Reshaping a minibinder against a CAT RNA binding domain

The target, a CAT RNA binding domain-containing protein from Eisenbergiella (possibly one domain of it): MQIYKILNNNVAVVLDKNGREKVVMGRGICFKKKVGELIPDEIIDKTFFLSGSEANSKFQALVQDIPMEHIAIGEEIISRAREQLGKKLSDMLYISLIDHVHTSIVFL

The starting binder, a 94-residue miniprotein: SEEEELEEKLEEYFKKAGVEVKKKDVKKMARELRKLRKDPEARKKFLAFLREAFELLVEGKEIKEGDLSEAVKEARKEFPVVGRYFLKVLEKLQ

The predicted pose of the binder on its target:
């Protein structure tokens, strides 16, 4: 996938074959990389897609400042809740949950 | 001190969330959080509480004490003031 924007050393915005923006995450995946370069799939730990342009922008801002480890914990909680309930979560609620999980972990 | 730092962070967090909090309750919460930081088993119980509360939020239900599992209700006794106010914050997210 081609780098469209670098958010930090661990997180980039990429474009897929259809021109859709995705957020890719992995430890050090952006080290010494530039916009326009490819990220090998094998070094990507997680890929995120939020279809709404507002939600996508807010998610990019949020993940730029949050440690990868906190995002992963939030994802685990949300994924488990989705499996038990069989419901989709709105993109904006998803973002709020990640933000709140991060804040709660900071207290510990 | 660690307690004073936690109190300031808690006040900032609840102000940002739009949840009113009494000053004496902030002090109680800071003490509860210090205990959680020192006790790995209590931290596991707190994370289990958060997980169940988030599940209720995802369901779109009112977040009520009665909807929590018996195990989580028992675990919450170790952080009663923190638990009460965190539920209020999650209600605001709905």
């Amino acid at each position: 996938m081609q780098i469209y924007k670098i958010l930090n050393n661990n997180v980039a915005v990429v474009l897929d074959k259809n021109g859709r923006e995705k957020v890719v995450m992995g430890r050090g995946i952006c080290f010494k990389k530039k916009v326009g370069e490819l990220i090998p799939d094998e070094i990507i730990d997680k890929t995120f897609f939020l279809s709404g342009s507002e939600a996508n922008s807010k998610f990019q801002a949020l993940v730029q400042d949050i440690p990868m480890e906190h995002i992963a914990i939030g994802e685990e909680i949300i994924s488990r809740a989705r499996e038990q309930l069989g419901k989709k979560l709105s993109d904006m609620l998803y973002i709020s949950l990640i933000d709140h999980v991060h804040t709660s972990i900071v207290f510990l | 001190s660690e307690e004073e730092e936690l109190e300031e962070k808690l006040e900032e967090y609840f102000k940002k969330a739009g949840v009113e909090v009494k000053k004496k309750d902030v002090k109680k919460m800071a003490r509860e959080l210090r205990k959680l930081r020192k006790d790995p088993e209590a931290r596991k119980k707190f994370l289990a509480f958060l997980r169940e509360a988030f599940e209720l939020l995802v369901e779109g239900k009112e977040i009520k004490e009665g909807d929590l599992s018996e195990a989580v209700k028992e675990a919450r006794k170790e952080f009663p003031v923190v638990g009460r106010y965190f539920l209020k914050v999650l209600e605001k997210l709905q």

The site is a largely helical, hydrophobic surface running from the target's Ile73 to Leu108. The binder's third helix lies across target Ile77, Arg80, Ala81 and Leu97, while its first, second and fifth helices gather around target Phe107. Every structure and binding outcome here comes from computation, with nothing measured. All swaps are in the binder, and each mutant is compared with the baseline, the best design so far.

What does p.Phe54Ser/p.Leu56Glu/p.Val58Ile do? It is predicted to be harmless but no help, so the baseline stays. Ser54 gives up the ring's contacts with target His100 and Val101, while Ile58 trades target Leu85 for Ile78 and Leu97. Glu56 makes no steady contact. Losses and gains may cancel.

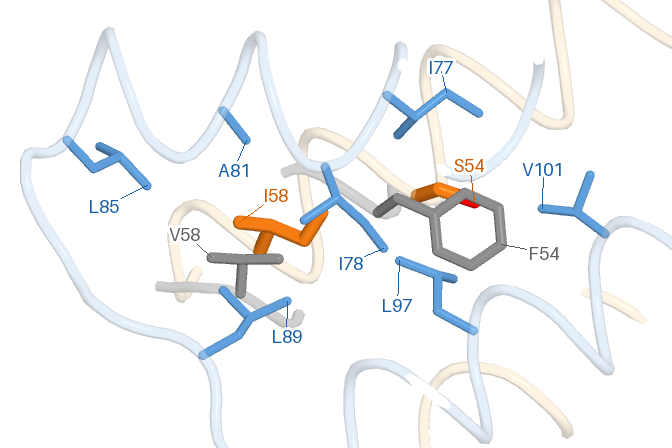
p.Val58Ile and p.Phe54Ser near target Ile77, Ala81 and Leu97, with old side chains gray, new ones orange and target residues blue. The close-ups each come from a single predicted structure, whose polar contacts are dashed; the text counts only contacts that most of the models share.

How does p.Glu55Leu/p.Glu59Ile/p.Leu90Val fare? The modelled interaction gets stronger, and this becomes the baseline. Leu55 rests against target Arg80 and Ala81, Ile59 covers target Ala81 and Leu85, and Val90 has no steady partner. Binder Glu52 takes over the salt bridge to Arg80 from Glu55. Greasy side chains probably suit this patch better than carboxylates, which are costly to strip of water.

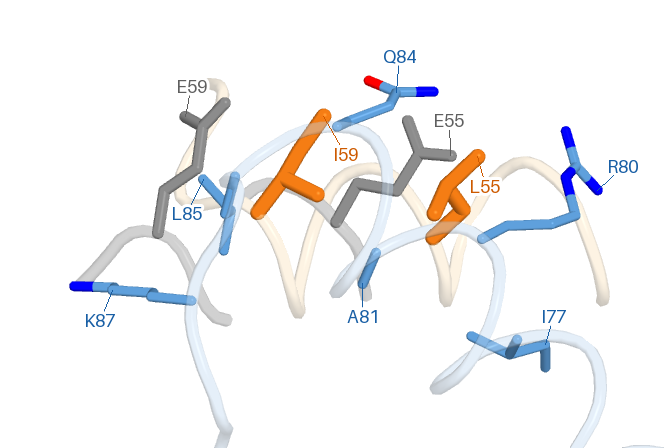
p.Glu55Leu and p.Glu59Ile beside target Arg80, Ala81 and Leu85.

What about p.Leu33Val/p.Arg43Ser? It is predicted to bind far worse, with no reliable placement on the target. Binder Leu33 lies against target Phe107, and Arg43 grazes target Leu108. Shortening both may loosen the cradle around these residues.

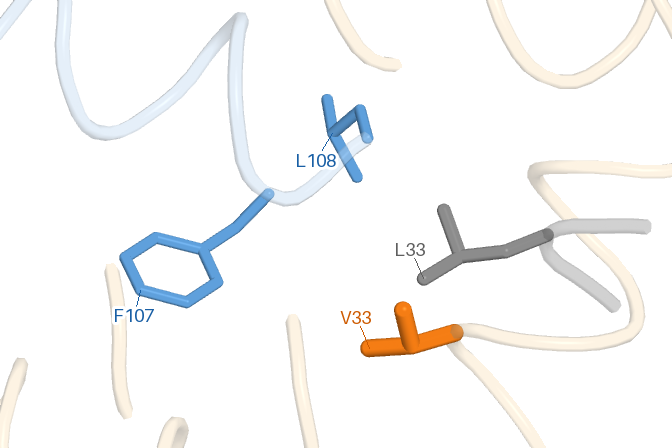
p.Leu33Val near target Phe107 and Leu108.

Where does p.Lys16Arg/p.Lys64Gly/p.Gly66Ile lead? It is predicted to diminish binding. Arg16 gains a salt bridge to target Asp99 and a hydrogen bond to target Thr103, and binder Ile59 shifts from target Leu85 to Gln84. The contacts do not explain the decline. The other swaps lie in a loop without steady target contact and might strain the binder itself.

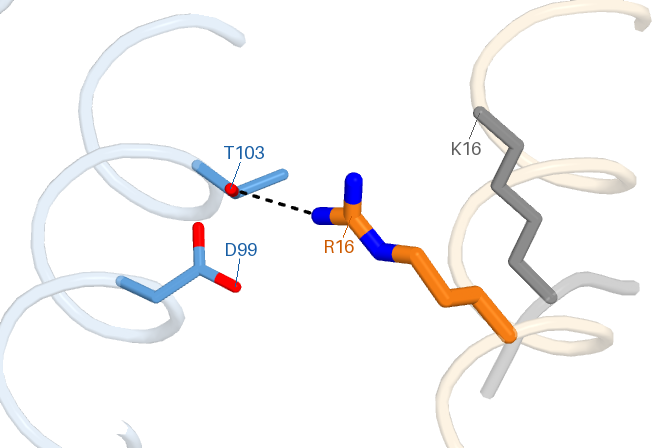
p.Lys16Arg with target Asp99 and Thr103.

What comes of p.Tyr13Val/p.Leu50Arg/p.Arg51Asp? It is predicted to be very harmful, leaving the docking uncertain. In the baseline, binder Tyr13 touches target Thr103 and Phe107 and hydrogen-bonds to target Ser104, which binder Leu50 also meets. Valine lacks that reach, Arg50 brings charge into the interface, and Asp51 may repel target Glu76, the salt bridge partner of Arg51.

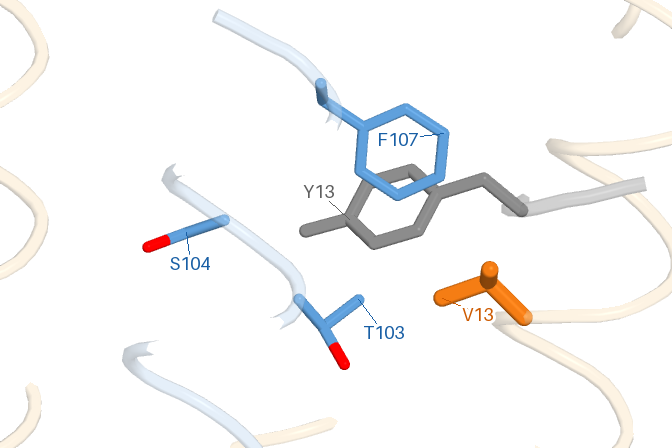
p.Tyr13Val beside target Thr103, Ser104 and Phe107.

And p.Tyr13Gln/p.Leu33Phe/p.Leu55Met? The modelled interaction gets much weaker, and no dependable complex emerges. The swaps remove one ring and add another beside target Phe107, and put a more flexible chain against target Arg80 and Ala81. Any of these could be responsible.

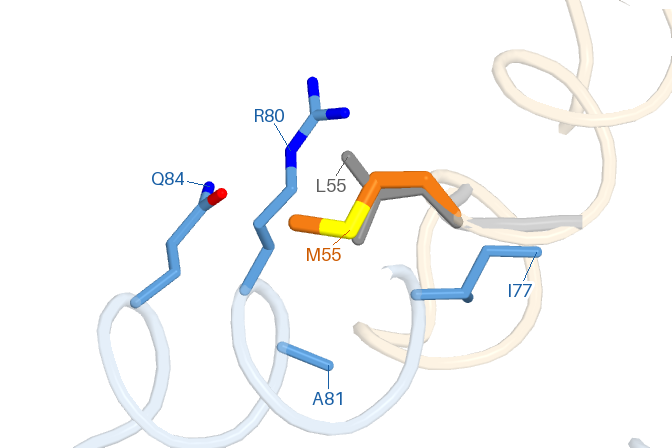
p.Leu55Met near target Ile77, Arg80, Ala81 and Gln84.

How does p.Phe54Ile/p.Val58Phe/p.Leu93Val compare? Predicted binding falls sharply, and the binder's position is unresolved. Binder Val58 fits against target Ala81 and Leu97, where a ring may be too bulky. The other swaps shrink side chains that touch target His100.

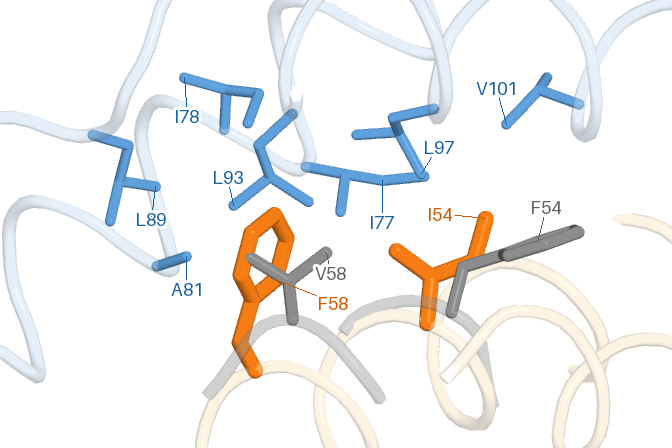
p.Val58Phe and p.Phe54Ile, laid onto the earlier design's pose, near target Ile77, Ala81 and Leu97.

What follows from p.Arg37Pro/p.Leu50Tyr/p.Leu93Ala? This mutant is predicted to bind far worse, without a trustworthy pose. Binder Arg37 hydrogen-bonds to the backbone of target Phe107, which proline cannot do, and proline also disrupts helices. Tyr50 may crowd target Ser104, while Ala93 has little reach toward target His100.

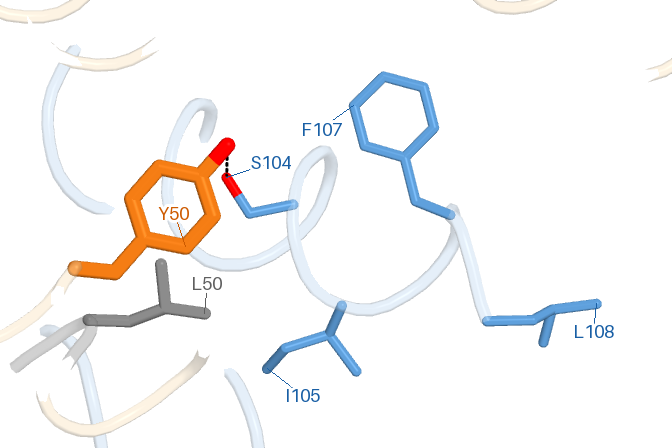
p.Leu50Tyr near target Ser104, Ile105, Phe107 and Leu108.

What is the effect of p.Tyr13Phe/p.Arg37His? It is predicted to be harmful. His37 preserves the hydrogen bond to target Phe107 and the contact with target Leu108. Phe13 keeps the ring contacts but cannot hydrogen-bond to target Ser104. That suggests the hydroxyl matters, though the histidine could share the blame.

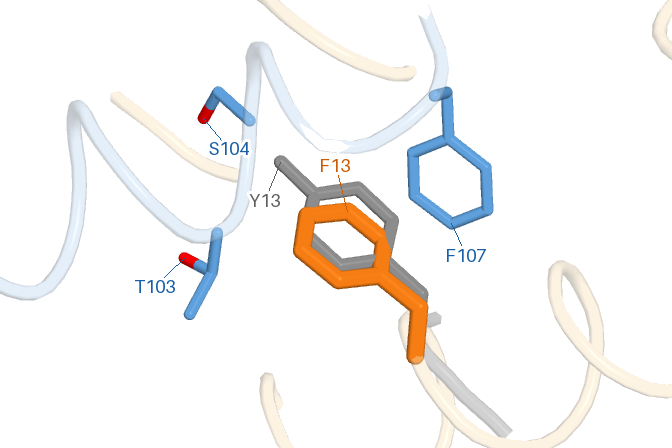
p.Tyr13Phe with target Thr103, Ser104 and Phe107.

How about p.Tyr13His/p.Arg37Ile/p.Glu52Asp? The modelled interaction weakens greatly, and the binder finds no convincing seat. Ile37 has no side-chain donor for the backbone of target Phe107. His13 and Asp52 are shorter than their predecessors and may fall short of target Ser104 and Arg80, respectively.

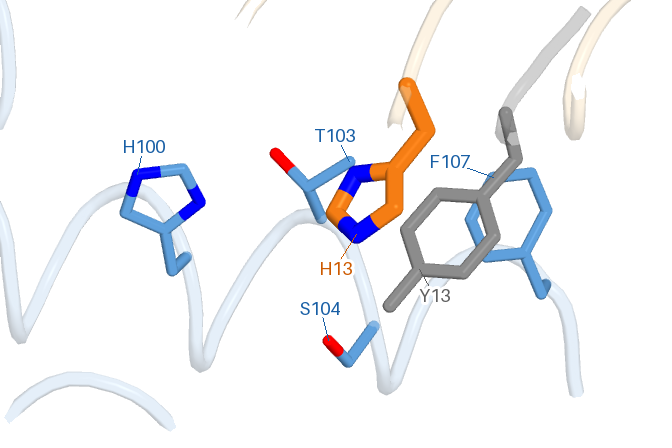
p.Tyr13His near target His100, Ser104 and Phe107.

What happens with p.Arg51Lys/p.Val58Ile/p.Ile63Lys? It is predicted to boost binding and becomes the baseline. Lys51 keeps the salt bridge to target Glu76 and the contact with Ile73, and adds target Ile77. Ile58 retains target Ala81 and Leu97, binder Leu93 gains target Ser96 and Leu97, and Lys63 has no steady contact. A snugger fit is plausible, but p.Val58Ile also appeared in the neutral mutant and cannot take the credit alone.

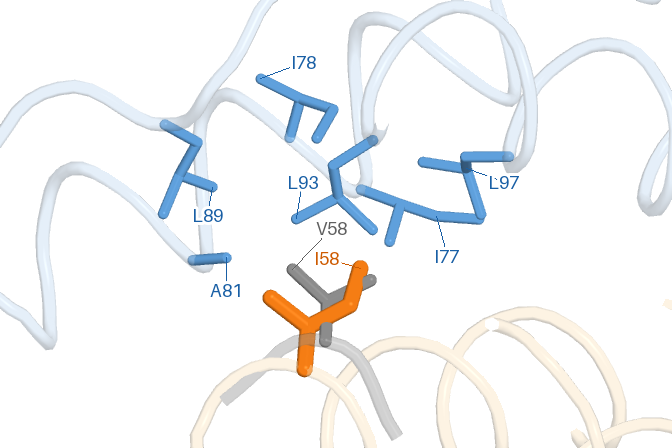
p.Val58Ile among target Ile77, Ala81 and Leu97.

Where does p.Lys9Leu/p.Arg43Phe/p.Phe54Trp land? It is predicted to diminish binding greatly. Leu9 only brushes target Phe107, where lysine made fuller contact, while Phe43 still meets target Leu108. Trp54 loses target Val101, and binder Ile58 loses target Leu97. The larger ring may wedge the surfaces apart.

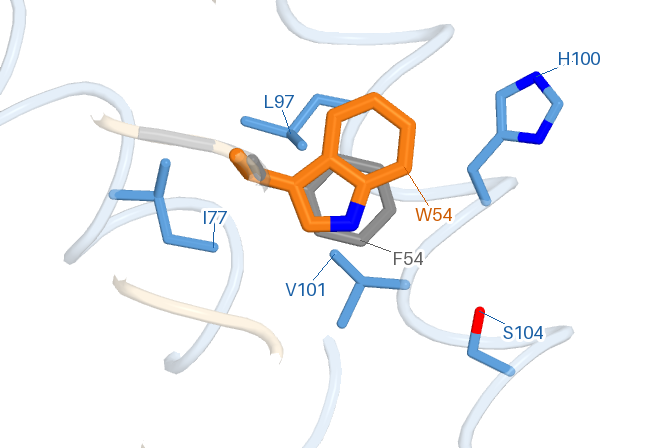
p.Phe54Trp near target Ile77, Leu97, His100 and Val101.

What does p.Leu36Ile/p.Phe54Ser bring? It is predicted to bind better, and both swaps enter the baseline. Ile36 stays on target Leu108, but Ser54 gives up target Leu97, His100 and Val101 and merely skims Ile77. Binder Tyr13 moves its hydrogen bond from target Ser104 to His100, and binder Arg43 gains one to the backbone of target Leu108. Removing the ring may let the binder settle differently, although the same swap brought no net gain in different company earlier.

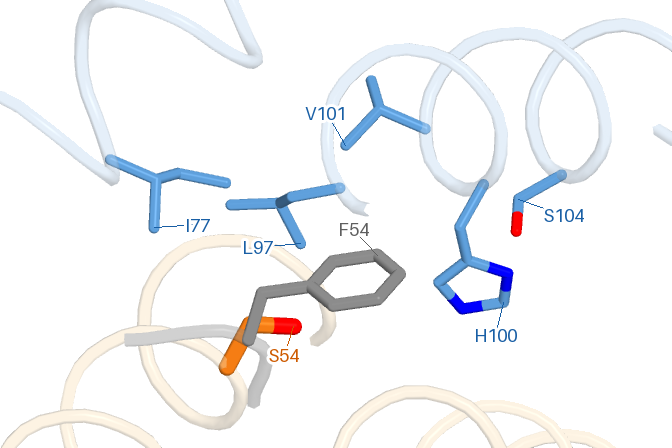
p.Phe54Ser near target Ile77, Leu97, His100 and Val101.

What about p.Leu10Ile/p.Tyr13Asn/p.Val89Leu? The modelled interaction gets weaker. Binder Ile10 and Leu89 keep their respective partners, target Phe107 and His100. Asn13, however, loses touch with His100, and the hydrogen bonds made by binder Arg43 and Phe86 also vanish. Asparagine is probably too short to stand in for tyrosine.

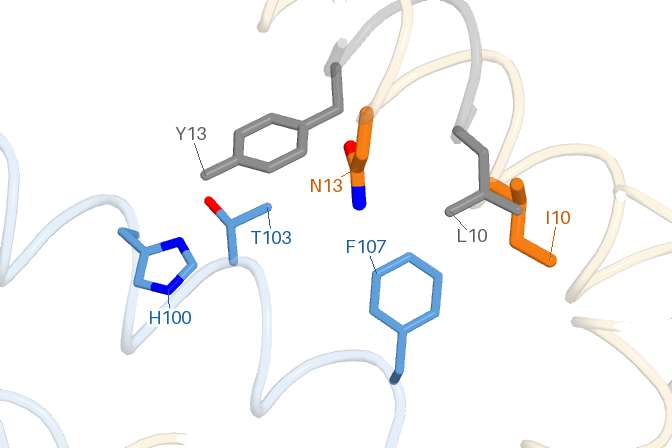
p.Tyr13Asn and p.Leu10Ile with target His100, Thr103 and Phe107.

How does p.Ile58Val/p.Ile59Glu/p.Leu90Val's counterpart at position 90, p.Val90Leu, fare together with those first two swaps, as p.Ile58Val/p.Ile59Glu/p.Val90Leu? It is predicted to be very harmful. All three positions revert to their starting residues. Val58 trades target Leu97 for Ala81 and Leu89, Glu59 loses target Ala81 and Gln84, and Leu90 meets target His100. Returning a charge to the greasy patch is a plausible cost.

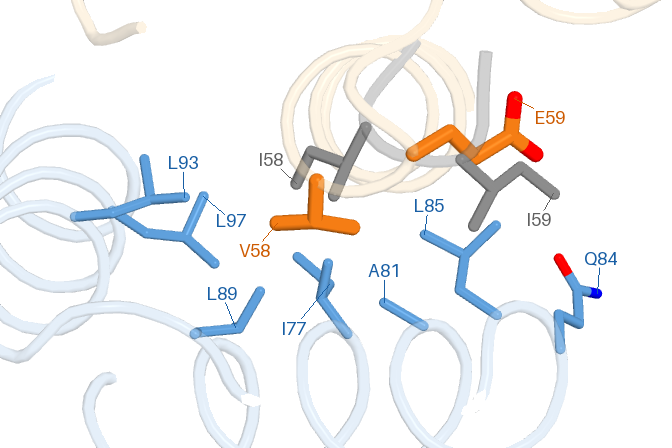
p.Ile58Val and p.Ile59Glu near target Ala81, Gln84, Leu85 and Leu97.

And p.Arg43Lys/p.Leu50Asn/p.Leu55Met? This mutant is predicted to bind much worse. Lys43 loses the hydrogen bond to target Leu108 and hardly reaches it. Asn50 gains a hydrogen bond to target Ser104, which may not repay burying an amide, and Met55 keeps target Arg80 and Ala81.

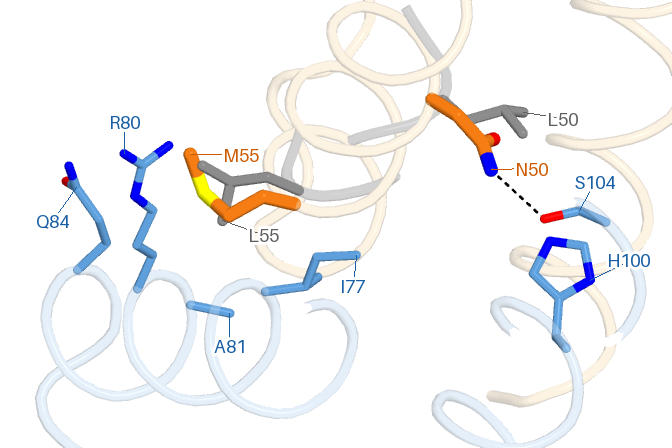
p.Leu55Met and p.Leu50Asn near target Arg80, Ala81 and Ser104.

What comes of p.Ser54Val/p.Phe86Tyr/p.Val89Asn? The modelled interaction gets far weaker. Val54 makes contact with target Ile77 and Leu97, but Tyr86 loses target His100 and Phe107, and Asn89 only grazes His100 and Ser104. Binder Tyr13 lets go of His100 too. Added polarity seems to unsettle this cluster.

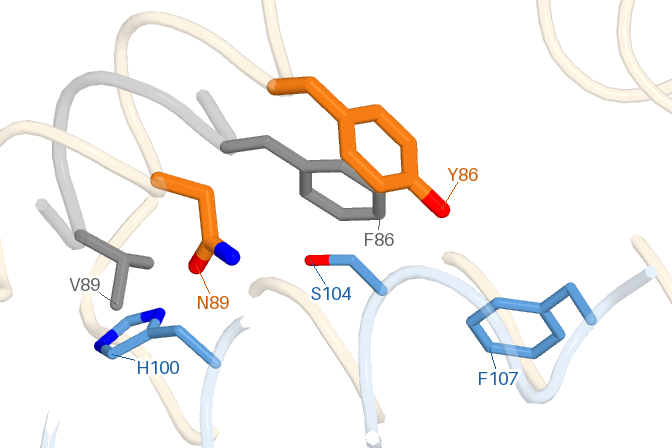
p.Phe86Tyr and p.Val89Asn with target His100, Ser104 and Phe107.

How does p.Leu55Ala/p.Val90Phe turn out? It is predicted to diminish binding. Ala55 loses target Ala81 and scarcely reaches Arg80. Phe90 leans on target His100, while binder Tyr13 leaves it for target Ser104. Thinner packing at one spot and crowding at the other could both contribute.

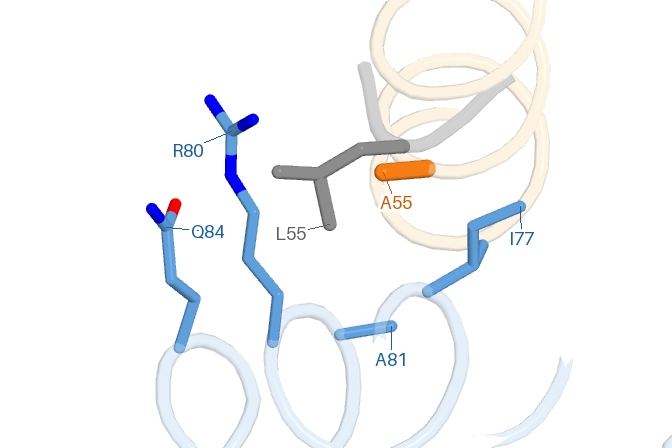
p.Leu55Ala near target Ile77, Arg80 and Ala81.

What does p.Leu10Val/p.Phe86Gln/p.Val89Asn do? Predicted binding drops steeply. Val10 still meets target Phe107 and Asn89 still meets target His100, but Gln86 has only glancing contact with target His100, Ser104 and Phe107. Binder Tyr13 again loses His100. The cluster probably needs the flat, nonpolar ring at 86.

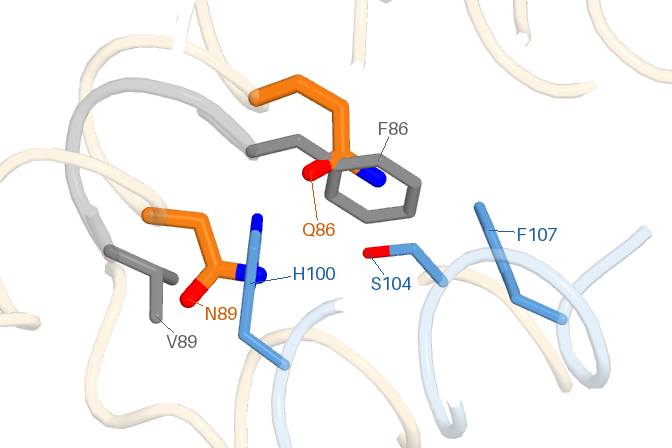
p.Phe86Gln and p.Val89Asn beside target His100, Ser104 and Phe107.

The best design overall carries p.Leu36Ile/p.Arg51Lys/p.Phe54Ser/p.Glu55Leu/p.Val58Ile/p.Glu59Ile/p.Ile63Lys/p.Leu90Val. It is predicted to bind far better than the start, with a confidently modelled interface.

Its sequence: SEEEELEEKLEEYFKKAGVEVKKKDVKKMARELRKIRKDPEARKKFLAFLKEASLLLIIGKEKKEGDLSEAVKEARKEFPVVGRYFLKVVEKLQ

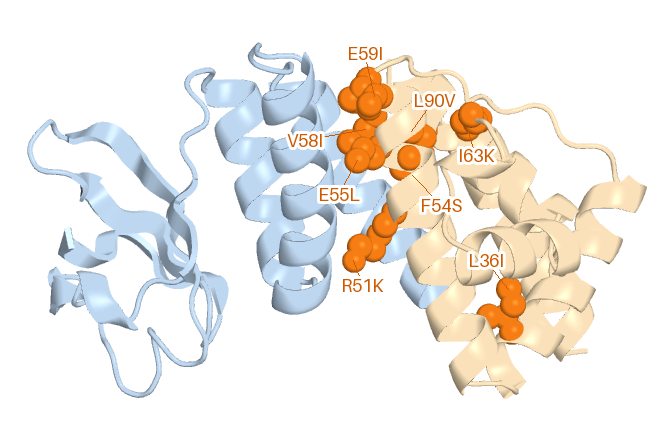
The whole final complex, target pale blue and binder pale orange, with side chains that differ from the start as orange spheres.

So what does this target want? Since the swaps came in groups, the lessons for single positions are inferences. The predictions favor enclosing target Phe107 with binder Leu6, Lys9, Leu10, Tyr13, Leu33 and Phe86, with Tyr13 also hydrogen-bonding to target His100. They favor arginines at binder 37 and 43 to bond with the backbone of target Phe107 and Leu108. Along the binder's third helix, they favor Lys51 opposite target Glu76 and medium aliphatic side chains at 55, 58 and 59 over target Ala81, Leu85 and Leu97, while 54 can be as small as serine.

The predictions argue against replacing binder Tyr13, Arg37 or Arg43, adding bulk at 54 or a ring at 58, restoring glutamate at 59, and putting polar side chains at 50, 86 or 89.